# Fitting an antibody to citrate lyase acyl carrier protein

A surface that mixes glutamates with leucine and valine sets a binder two tasks: cover the nonpolar groups, and leave each charge with either water or a polar partner. This site on bacterial citrate lyase acyl carrier protein poses both, across helix, strand and loop. The binder is an antibody Fv. All structures and outcomes here are computed, and none has been checked by experiment.

Target: MNPSKMAVSGSLESSDVMVRVRPAEVLTLEIKSPVLEQYGEAIRETVAEVLADRGVTAAEIELIDRGALDCTIRARLQTALERSID

Starting Fv: VH: QVQLVQSGAEVKKPGASVKVSCKASGYTSALAYMNWVRQAPRQGLEWMGMILIYNGDTRYAQKFKDRVTMTRDTSTSTVYMELSSLRSEDTAVYYCARTDILLGPGNAIQYWGQGTLVTVSS VL: DIVMTQTPLSLSVTPGQPASISCRSSESLLNFMGYNPLYWYLHKPGQPPQLLIYLGSNRASGVPDRFSGSGSGTDFTLKISRVEAEDVGVYYCMQMKKAPLTFGGGTKVEIK

Backbone model:
């Protein structure tokens, strides 16, 4: 389900990721990460899996990663998406 | 790199339909839009609509909404744009153009097909 | 729909001289993440359009550093510090903040 309102999950603390989502007409994704060159594809694959599993097709999504494990990224994105539904 | 190869030029009569194909090769993600953009002679670029590859959801420009259908065949990595009830003003070069949501620079329309000339004449 | 207005419509430039192209949107393109989904393309004769600048100011891979983009909100500029013969074509701005995606009317650049 697509977001119906803005929501946030996570933090900017070391080893965490902050995820911001909001309603939009197209799907856009911005990932900021200190390890993007090395792990960017893996981070994007994790994001793709969560979006596909939840049927998200239109949203603005920003991830600000501070060295989170893939499982943390998954959890924060799932929580933000859940919080974005009325 | 991604390459987009479109079907060949078409000559049509007014009232007919045209279906243009766009086949992607190279590394591709299903989290991508395929856009269709046309350029009539001596005119600018005009966005017609887009299809989200992973589920087939479409968004059409209002001008074309009643005449355009976009579909995809994931087994062949091919998308199609069909424009019906053709008029002479539909004579244009039609481009497929890809936005990679995950991998593209800033969600830009980055990869373009070579273009397909569709000529509508009586 | 967001209307994109480009000026000038055409530009005749002596080789090696600078060029500047303006693009104005009918509403702010700044999104909640602080980015402007604004793009610049070059359409050369016989070729598909080529991405030059993404998100207002970032050069796409392989684009020479004589190209630069600037601006935010409603006013955007593409600059070419020294125009070369290979830069001839029609330049378009495009926005992706809202559907329908919309292009500016184009700016033809030619060498005099």
């Amino acid at each position: 389900m697509n977001p119906s309102k803005m929501a946030v999950s996570g933090s900017l603390e070391s080893s965490d990721v902050m995820v911001r989502v909001r309603p939009a007409e197209v799907l856009t994704l911005e990932i900021k990460s200190p390890v993007l060159e090395q792990y960017g594809e893996a981070i994007r694959e994790t994001v793709a899996e969560v979006l596909a599993d939840r049927g998200v097709t239109a949203a603005e999504i920003e991830l600000i990663d501070r060295g989170a494990l893939d499982c943390t990224i998954r959890a924060r994105l799932q929580t933000a998406l859940e919080r974005s539904i009325d | 790199q991604v390459q987009l190869v479109q079907s060949g030029a078409e000559v049509k009569k007014p009232g007919a339909s045209v279906k243009v194909s766009c086949k992607a090769s190279g590394y591709t993600s299903a989290l991508a839009y395929m856009n269709w953009v046309r350029q009539a002679p001596r005119q600018g670029l005009e966005w017609m609509g887009m299809i989200l590859i992973y589920n087939g959801d479409t968004r059409y420009a209002q001008k074309f909404k009643d005449r355009v259908t976009m579909t995809r065949d994931t087994s062949t990595s091919t998308v199609y744009m069909e424009l019906s009830s053709l008029r002479s003003e539909d004579t244009a070069v039609y481009y497929c153009a890809r936005t990679d949501i995950l991998l593209g620079p800033g969600n830009a329309i980055q990869y373009w097909g070579q273009g397909t000339l569709v000529t509508v004449s009586s | 729909d967001i209307v994109m207005t480009q000026t000038p419509l055409s530009l005749s430039v002596t080789p090696g001289q600078p060029a500047s192209i303006s693009c104005r949107s009918s509403e702010s393109l700044l999104n909640f993440m602080g980015y402007n989904p604004l793009y610049w393309y070059l359409h050369k004769p016989g070729q598909p359009p080529q991405l030059l600048i993404y998100l207002g100011s970032n050069r796409a891979s392989g684009v020479p550093d004589r190209f630069s983009g600037s601006g935010s909100g409603t006013d955007f500029t593409l600059k070419i510090s020294r125009v070369e013969a290979e830069d001839v074509g029609v330049y378009y701005c495009m926005q992706m903040k809202k559907a329908p995606l919309t292009f500016g009317g184009g700016t033809k650049v030619e060498i005099k």

H: and L: mark the antibody's heavy and light chains, and residues without a prefix belong to the target. Numbering runs sequentially along each chain. Each mutant is built on, and compared with, the working design, meaning the best so far.

## H:Tyr54Asp/H:Arg59Tyr/H:Ile101Leu/L:Phe32Asn

H:Tyr54 rests on Ala52 and hydrogen-bonds to the Val56 backbone, while H:Arg59 bonds to the Glu25 backbone. H:Ile101 lies against Leu27, and L:Phe32 against Met6 and Arg22. What happens when all four are replaced?

Predicted affinity is far lower, and the starting design stays. No reliable bound structure emerges. Adding a carboxylate and removing an arginine may suit this acidic surface poorly, but no single change can be blamed.

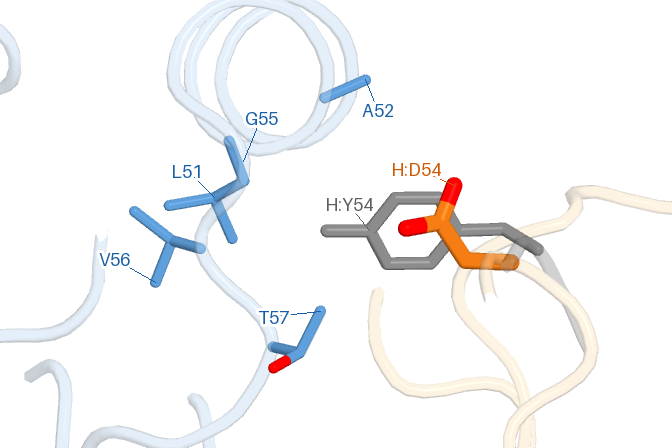
H:Tyr54Asp, with the old side chain in gray, the new one in orange, and target residues including Ala52, Val56 and Thr57 in blue. Only one of the repeated predictions is pictured each time, with dashes for its possible hydrogen bonds; the text counts only contacts that most of the models share.

## H:Ala32Tyr/H:Gly106Leu

Neither H:Ala32 in CDR-H1 nor H:Gly106 in CDR-H3 has a lasting contact with the target. Does enlarging them matter?

The pair is predicted to improve binding and enters the working design. The new side chains also lack steady contacts, but H:Asp100 gains a salt bridge with Arg44, and L:Tyr35 a hydrogen bond to Glu30. The added bulk may act indirectly, by adjusting the loops.

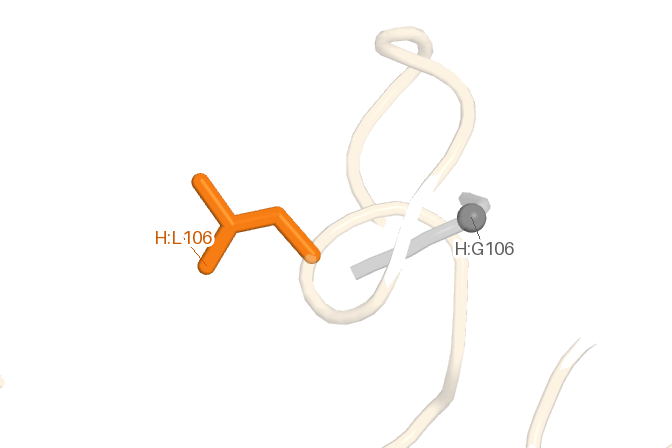
H:Gly106Leu, with the old binder laid onto the new pose and no target residue near enough to draw.

## H:Gln110His/L:Phe32Gly

H:Gln110 has no regular target partner, whereas the ring of L:Phe32 lies against Arg22. How does a histidine at the first position fare alongside a glycine at the second?

The calculation favors this mutant, and both changes are kept. H:His110 makes no steady contact, but the backbone of L:Gly32 hydrogen-bonds to Glu60. Glycine may let CDR-L1 approach the strand more closely, though its effect is not tested separately.

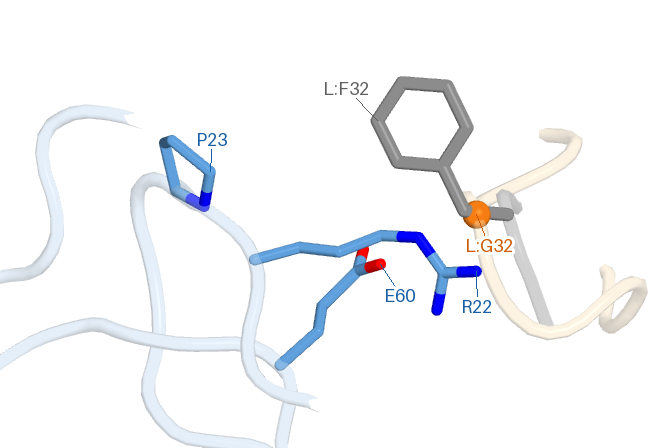
L:Phe32Gly beside Arg22, Pro23 and Glu60.

## L:Ala99Leu

L:Ala99 in CDR-L3 only grazes Glu25 and Val26. What does a longer nonpolar side chain do here?

Predicted affinity is about the same, so alanine stays. The leucine rests on Val26 and its backbone bonds to Glu25, yet these contacts bring no clear benefit.

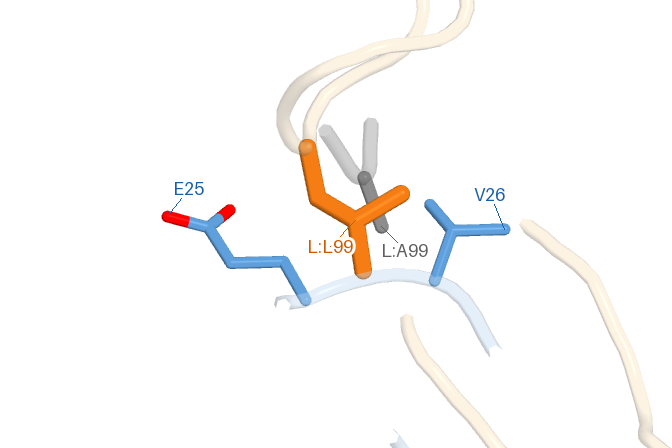
L:Ala99Leu beside Glu25 and Val26.

## H:Leu31Asn

H:Leu31 in CDR-H1 sits against Ala48 on the target helix. How does a polar residue of similar size compare?

It is predicted to weaken binding greatly and is dropped. The complex cannot be modelled with confidence. A likely reason is that leucine covers the alanine methyl group, whereas an amide would give up water there with little in return.

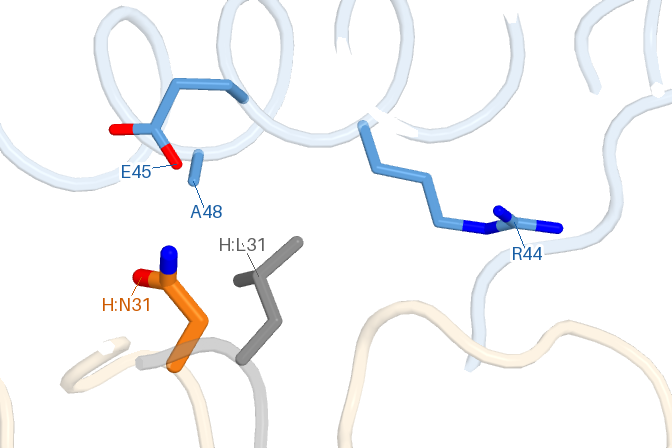
H:Leu31Asn beside Arg44, Glu45 and Ala48.

## L:Lys97Leu

L:Lys97 in CDR-L3 is in marginal contact with Glu25 and Val26. Does trading its charge for a hydrocarbon make a difference?

Predicted binding is essentially unchanged, and the working design stands. Leucine just brushes Val26, suggesting that neither side chain contributes much from this position.

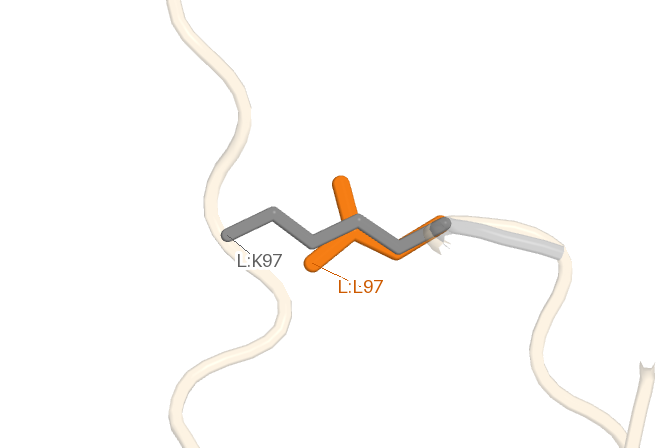
L:Lys97Leu, with no target residue near enough to draw.

## H:Leu31Asn/H:Pro105Ile

H:Leu31 covers Ala48, while H:Pro105 in CDR-H3 has no steady target contact. What happens when the asparagine comes with a replacement for that proline?

The combination is strongly disfavored by the calculation and is set aside. H:Asn31 merely skims Arg44, Glu45 and Ala48. H:Tyr33 loses its packing with Leu27, H:Asp57 its packing with Thr57, and H:Asp100 its salt bridge with Arg44. Since the asparagine alone gives a large predicted loss, it is the likelier cause.

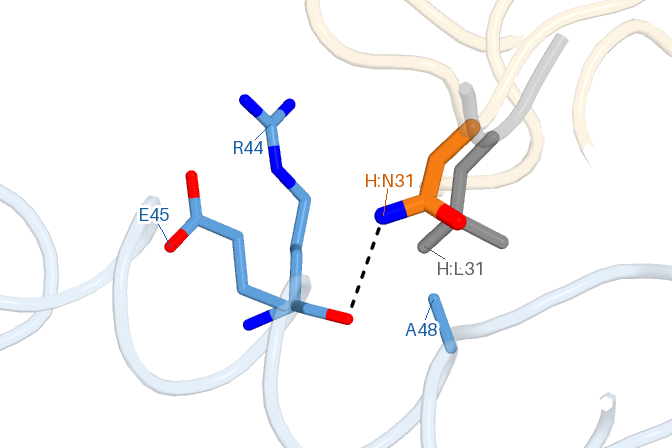
H:Leu31Asn in the double mutant, with Arg44, Glu45 and Ala48.

## H:Ile53Pro/H:Tyr54Lys/H:Leu102Gly/L:Lys97Leu

In CDR-H2, H:Ile53 has no lasting contact and H:Tyr54 rests on Ala52. H:Leu102 in CDR-H3 lies among Leu29, Glu30, Ile31 and Arg44, and L:Lys97 grazes Glu25 and Val26. What comes of altering all three loops at once?

The set is expected to help, and all four changes are carried forward. H:Lys54 still meets Ala52, H:Pro53 has no steady partner, and H:Gly102 and L:Leu97 touch the target only lightly.

CDR-H3 rearranges its contacts. H:Ile101 gives up its packing and backbone bond with Leu29, but now lies against Thr28 and bonds through its backbone to Arg44. H:Leu103 settles on Arg44, whose salt bridge with H:Asp100 is lost. Glycine may permit this shift, and lysine may suit the acidic surroundings, but the credit cannot be divided.

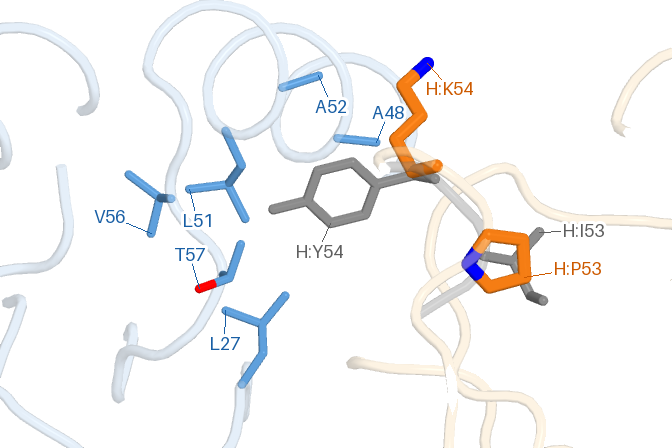
H:Ile53Pro/H:Tyr54Lys with nearby target residues including Leu51, Ala52 and Thr57.

## H:Ser29Ala/H:Asp57Gly/H:Gly102His/L:Asn31Ile

H:Ser29 hydrogen-bonds to Arg44, H:Asp57 sits against Thr57, and L:Asn31 against Glu60. H:Gly102 brushes Leu29, Ile31 and Arg44. What follows from exchanging the three polar residues and giving the glycine a side chain?

These changes are predicted to impair binding severely, and none is kept. With no dependable pose, the cause is uncertain. Histidine may crowd the strand around Leu29, and alanine cannot supply the serine's hydrogen bond.

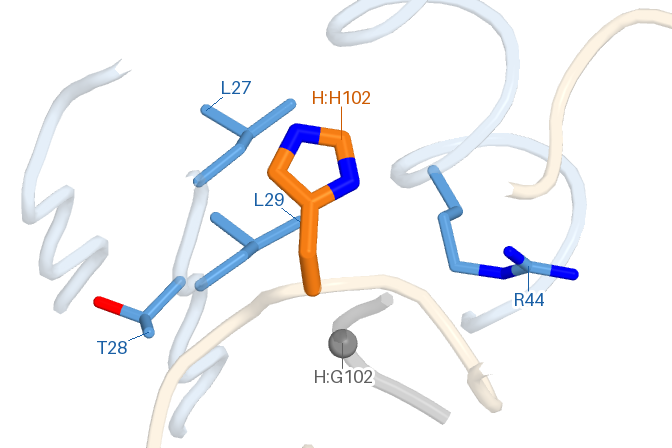
H:Gly102His, laid onto the earlier design's pose, with Leu27, Thr28, Leu29 and Arg44.

## H:Pro105Ile/L:Met33Leu

H:Pro105 has no regular partner, but L:Met33 in CDR-L1 stretches across Thr28, Glu60 and Glu62. How do branched side chains fare in their places?

Predicted affinity is much lower, so the working design is unchanged. L:Leu33 retains only Glu60, and H:Ile105 grazes Leu29. The bond from H:Ser29 to Arg44 disappears, as does the packing of H:Ile101 with Thr28. Leucine may lack methionine's flexible reach, although losing the proline could also matter.

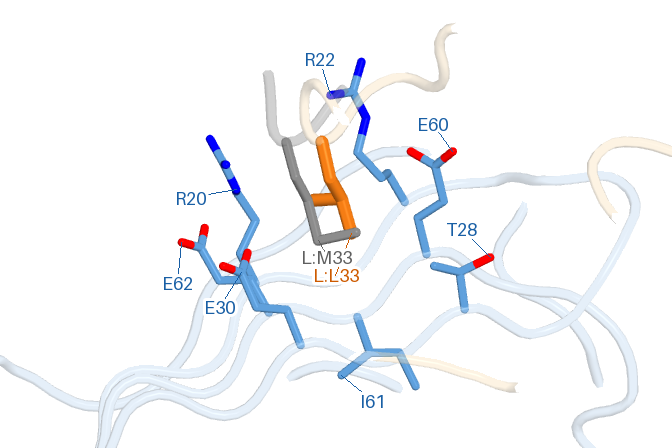
L:Met33Leu among target residues including Thr28, Glu60 and Glu62.

## L:Tyr35Arg/L:Met96Ser

L:Tyr35 lies against Glu30 and hydrogen-bonds to it, while L:Met96 scarcely reaches Val26. What do an arginine and a serine make of these positions?

They are predicted to strengthen binding, and both join the working design. L:Arg35 forms a salt bridge with Glu30, while L:Ser96 remains marginal at Val26. H:Ile101 again meets Leu29, and H:Gly102 makes a backbone-to-backbone hydrogen bond with that residue. The charge pair is the most plausible explanation, though the serine may contribute.

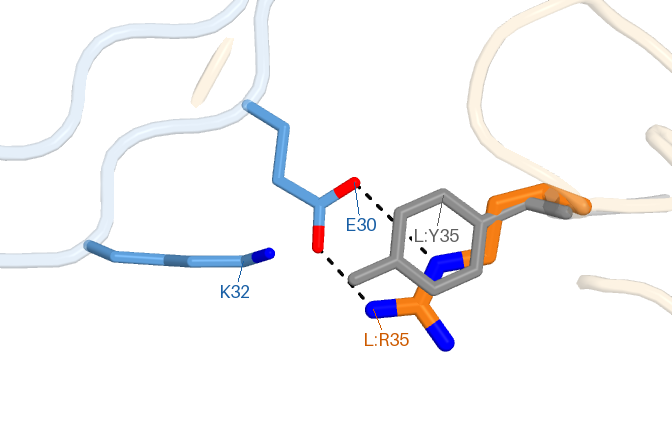
L:Tyr35Arg beside Glu30 and Lys32.

## H:Ala30Leu

H:Ala30 in CDR-H1 makes only glancing contact with Glu45. What is the effect of more bulk here?

The change is expected to help and is adopted. Leucine itself has no steady target contact, but its neighbor H:Leu31 now reaches Glu49. The benefit may come from how the loop sits along the helix.

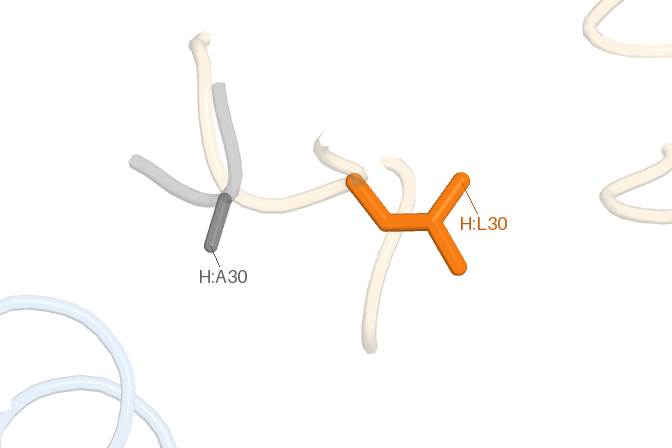
H:Ala30Leu, with the old binder laid onto the new pose and no target residue within drawing range.

## H:Arg59Ile/L:Met33Asp

H:Arg59 bonds to the Glu25 backbone, and L:Met33 now spans Thr28, Glu30, Glu60 and Glu62. What if the first becomes nonpolar and the second acidic?

The calculation heavily disfavors this mutant, which is discarded. No trustworthy pose results. Aspartate is probably repelled by the glutamates, and isoleucine's side chain cannot donate a hydrogen bond, so either or both could be responsible.

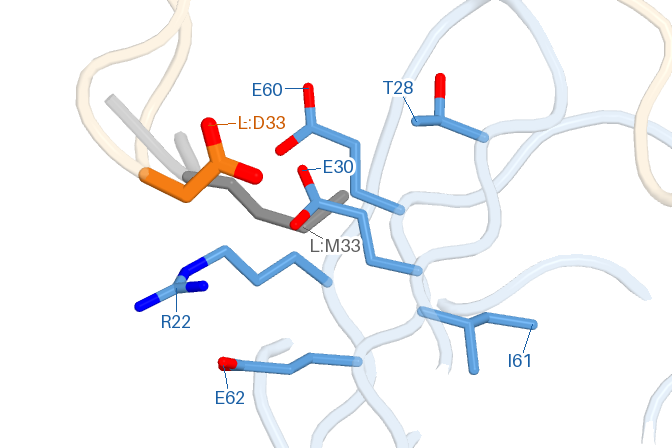
L:Met33Asp, laid onto the earlier design's pose, near Thr28, Glu30, Glu60 and Glu62.

## H:Asn107Ile/L:Met33Leu

H:Asn107 in CDR-H3 hydrogen-bonds to the Leu27 backbone and rests on Thr28. L:Met33 covers Thr28 too, along with Glu30, Glu60 and Glu62. How do two purely hydrocarbon side chains compare?

They are expected to hurt considerably, and neither is retained. H:Ile107 meets Val26 instead, without the hydrogen bond, and L:Leu33 keeps only Glu60 and Glu62. H:Leu31 gains packing with Glu45, and H:Ile101 with Arg44. However, H:Ser29 loses its bond to Glu45, H:Leu31 its backbone bond to Arg44, and H:Tyr32 its packing with Arg44. A looser hold around Thr28 may shift the whole Fv.

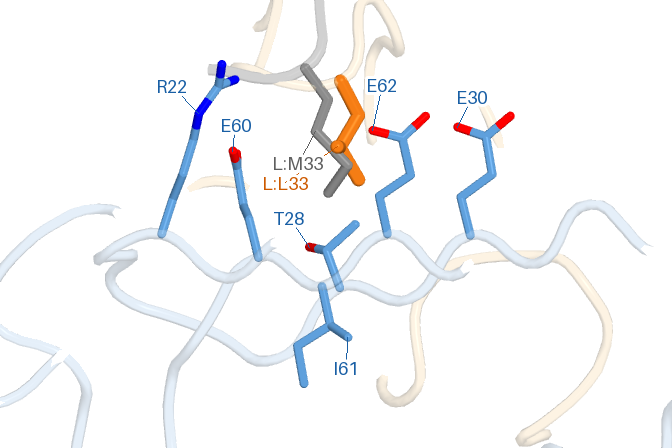
L:Met33Leu with Arg22, Thr28, Glu30, Glu60 and Glu62.

## H:Leu52Tyr/L:Leu97Met

H:Leu52 in CDR-H2 lightly touches Ala52, as L:Leu97 does Glu25 and Val26. What do longer side chains do at these margins?

Predicted affinity is far lower, so both leucines stay. Neither replacement finds a steady contact. H:Leu31 loses its packing with Glu49, H:Ile101 its packing with Leu29, and L:Lys98 its salt bridge with Glu25. Because lysine and leucine are both tolerated at L:97, the bulky tyrosine is the stronger suspect, but it is never tested alone.

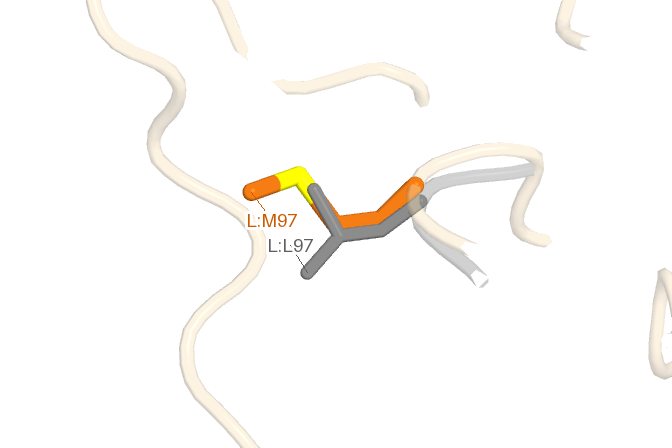
L:Leu97Met, with the old binder laid onto the new pose and no target residue close enough to show.

## What the predictions favor

The best design is the one reached with H:Ala30Leu. Its predicted binding is far better than that of the starting Fv, and its interface is modelled with confidence.

Final Fv: VH: QVQLVQSGAEVKKPGASVKVSCKASGYTSLLYYMNWVRQAPRQGLEWMGMILPKNGDTRYAQKFKDRVTMTRDTSTSTVYMELSSLRSEDTAVYYCARTDIGLGPLNAIHYWGQGTLVTVSS VL: DIVMTQTPLSLSVTPGQPASISCRSSESLLNGMGRNPLYWYLHKPGQPPQLLIYLGSNRASGVPDRFSGSGSGTDFTLKISRVEAEDVGVYYCMQSLKAPLTFGGGTKVEIK

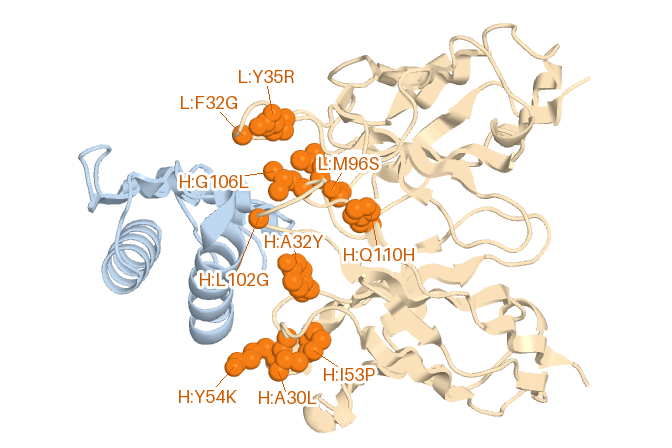
The final complex, with the target in pale blue, the binder in pale orange, and side chains that differ from the start as orange spheres.

Along the helix, the predictions favor a nonpolar H:Leu31 over Ala48 and Glu49, with leucine also preferred to alanine at H:30. Both preferences rest on single changes. Around them, H:Ser29 and H:Tyr32 supply hydrogen bonds to the charged patch of Glu41, Arg44 and Glu45, while H:Leu103 covers Leu36, Gly40, Glu41 and Arg44.

Along the strands, where the evidence comes from combined changes, the favored design engages the target backbone: H:Gly102 bonds to Leu29, H:Asn107 to Leu27, and H:Arg59 to Glu25 in the adjoining loop. Nonpolar H:Ile101 covers Leu27 and Leu29. In the light chain, small L:Gly32 bonds to Arg22 and Glu60, flexible L:Met33 spans Thr28 and the nearby glutamates, and positive L:Arg35 and L:Lys98 pair with Glu30 and Glu25.

The clearest thing to avoid is asparagine at H:31. With less certainty, the predictions also argue against leucine or aspartate at L:33, bulky rings at H:52 or H:102, and nonpolar replacements for the hydrogen-bonding side chains at H:29, H:59 and H:107.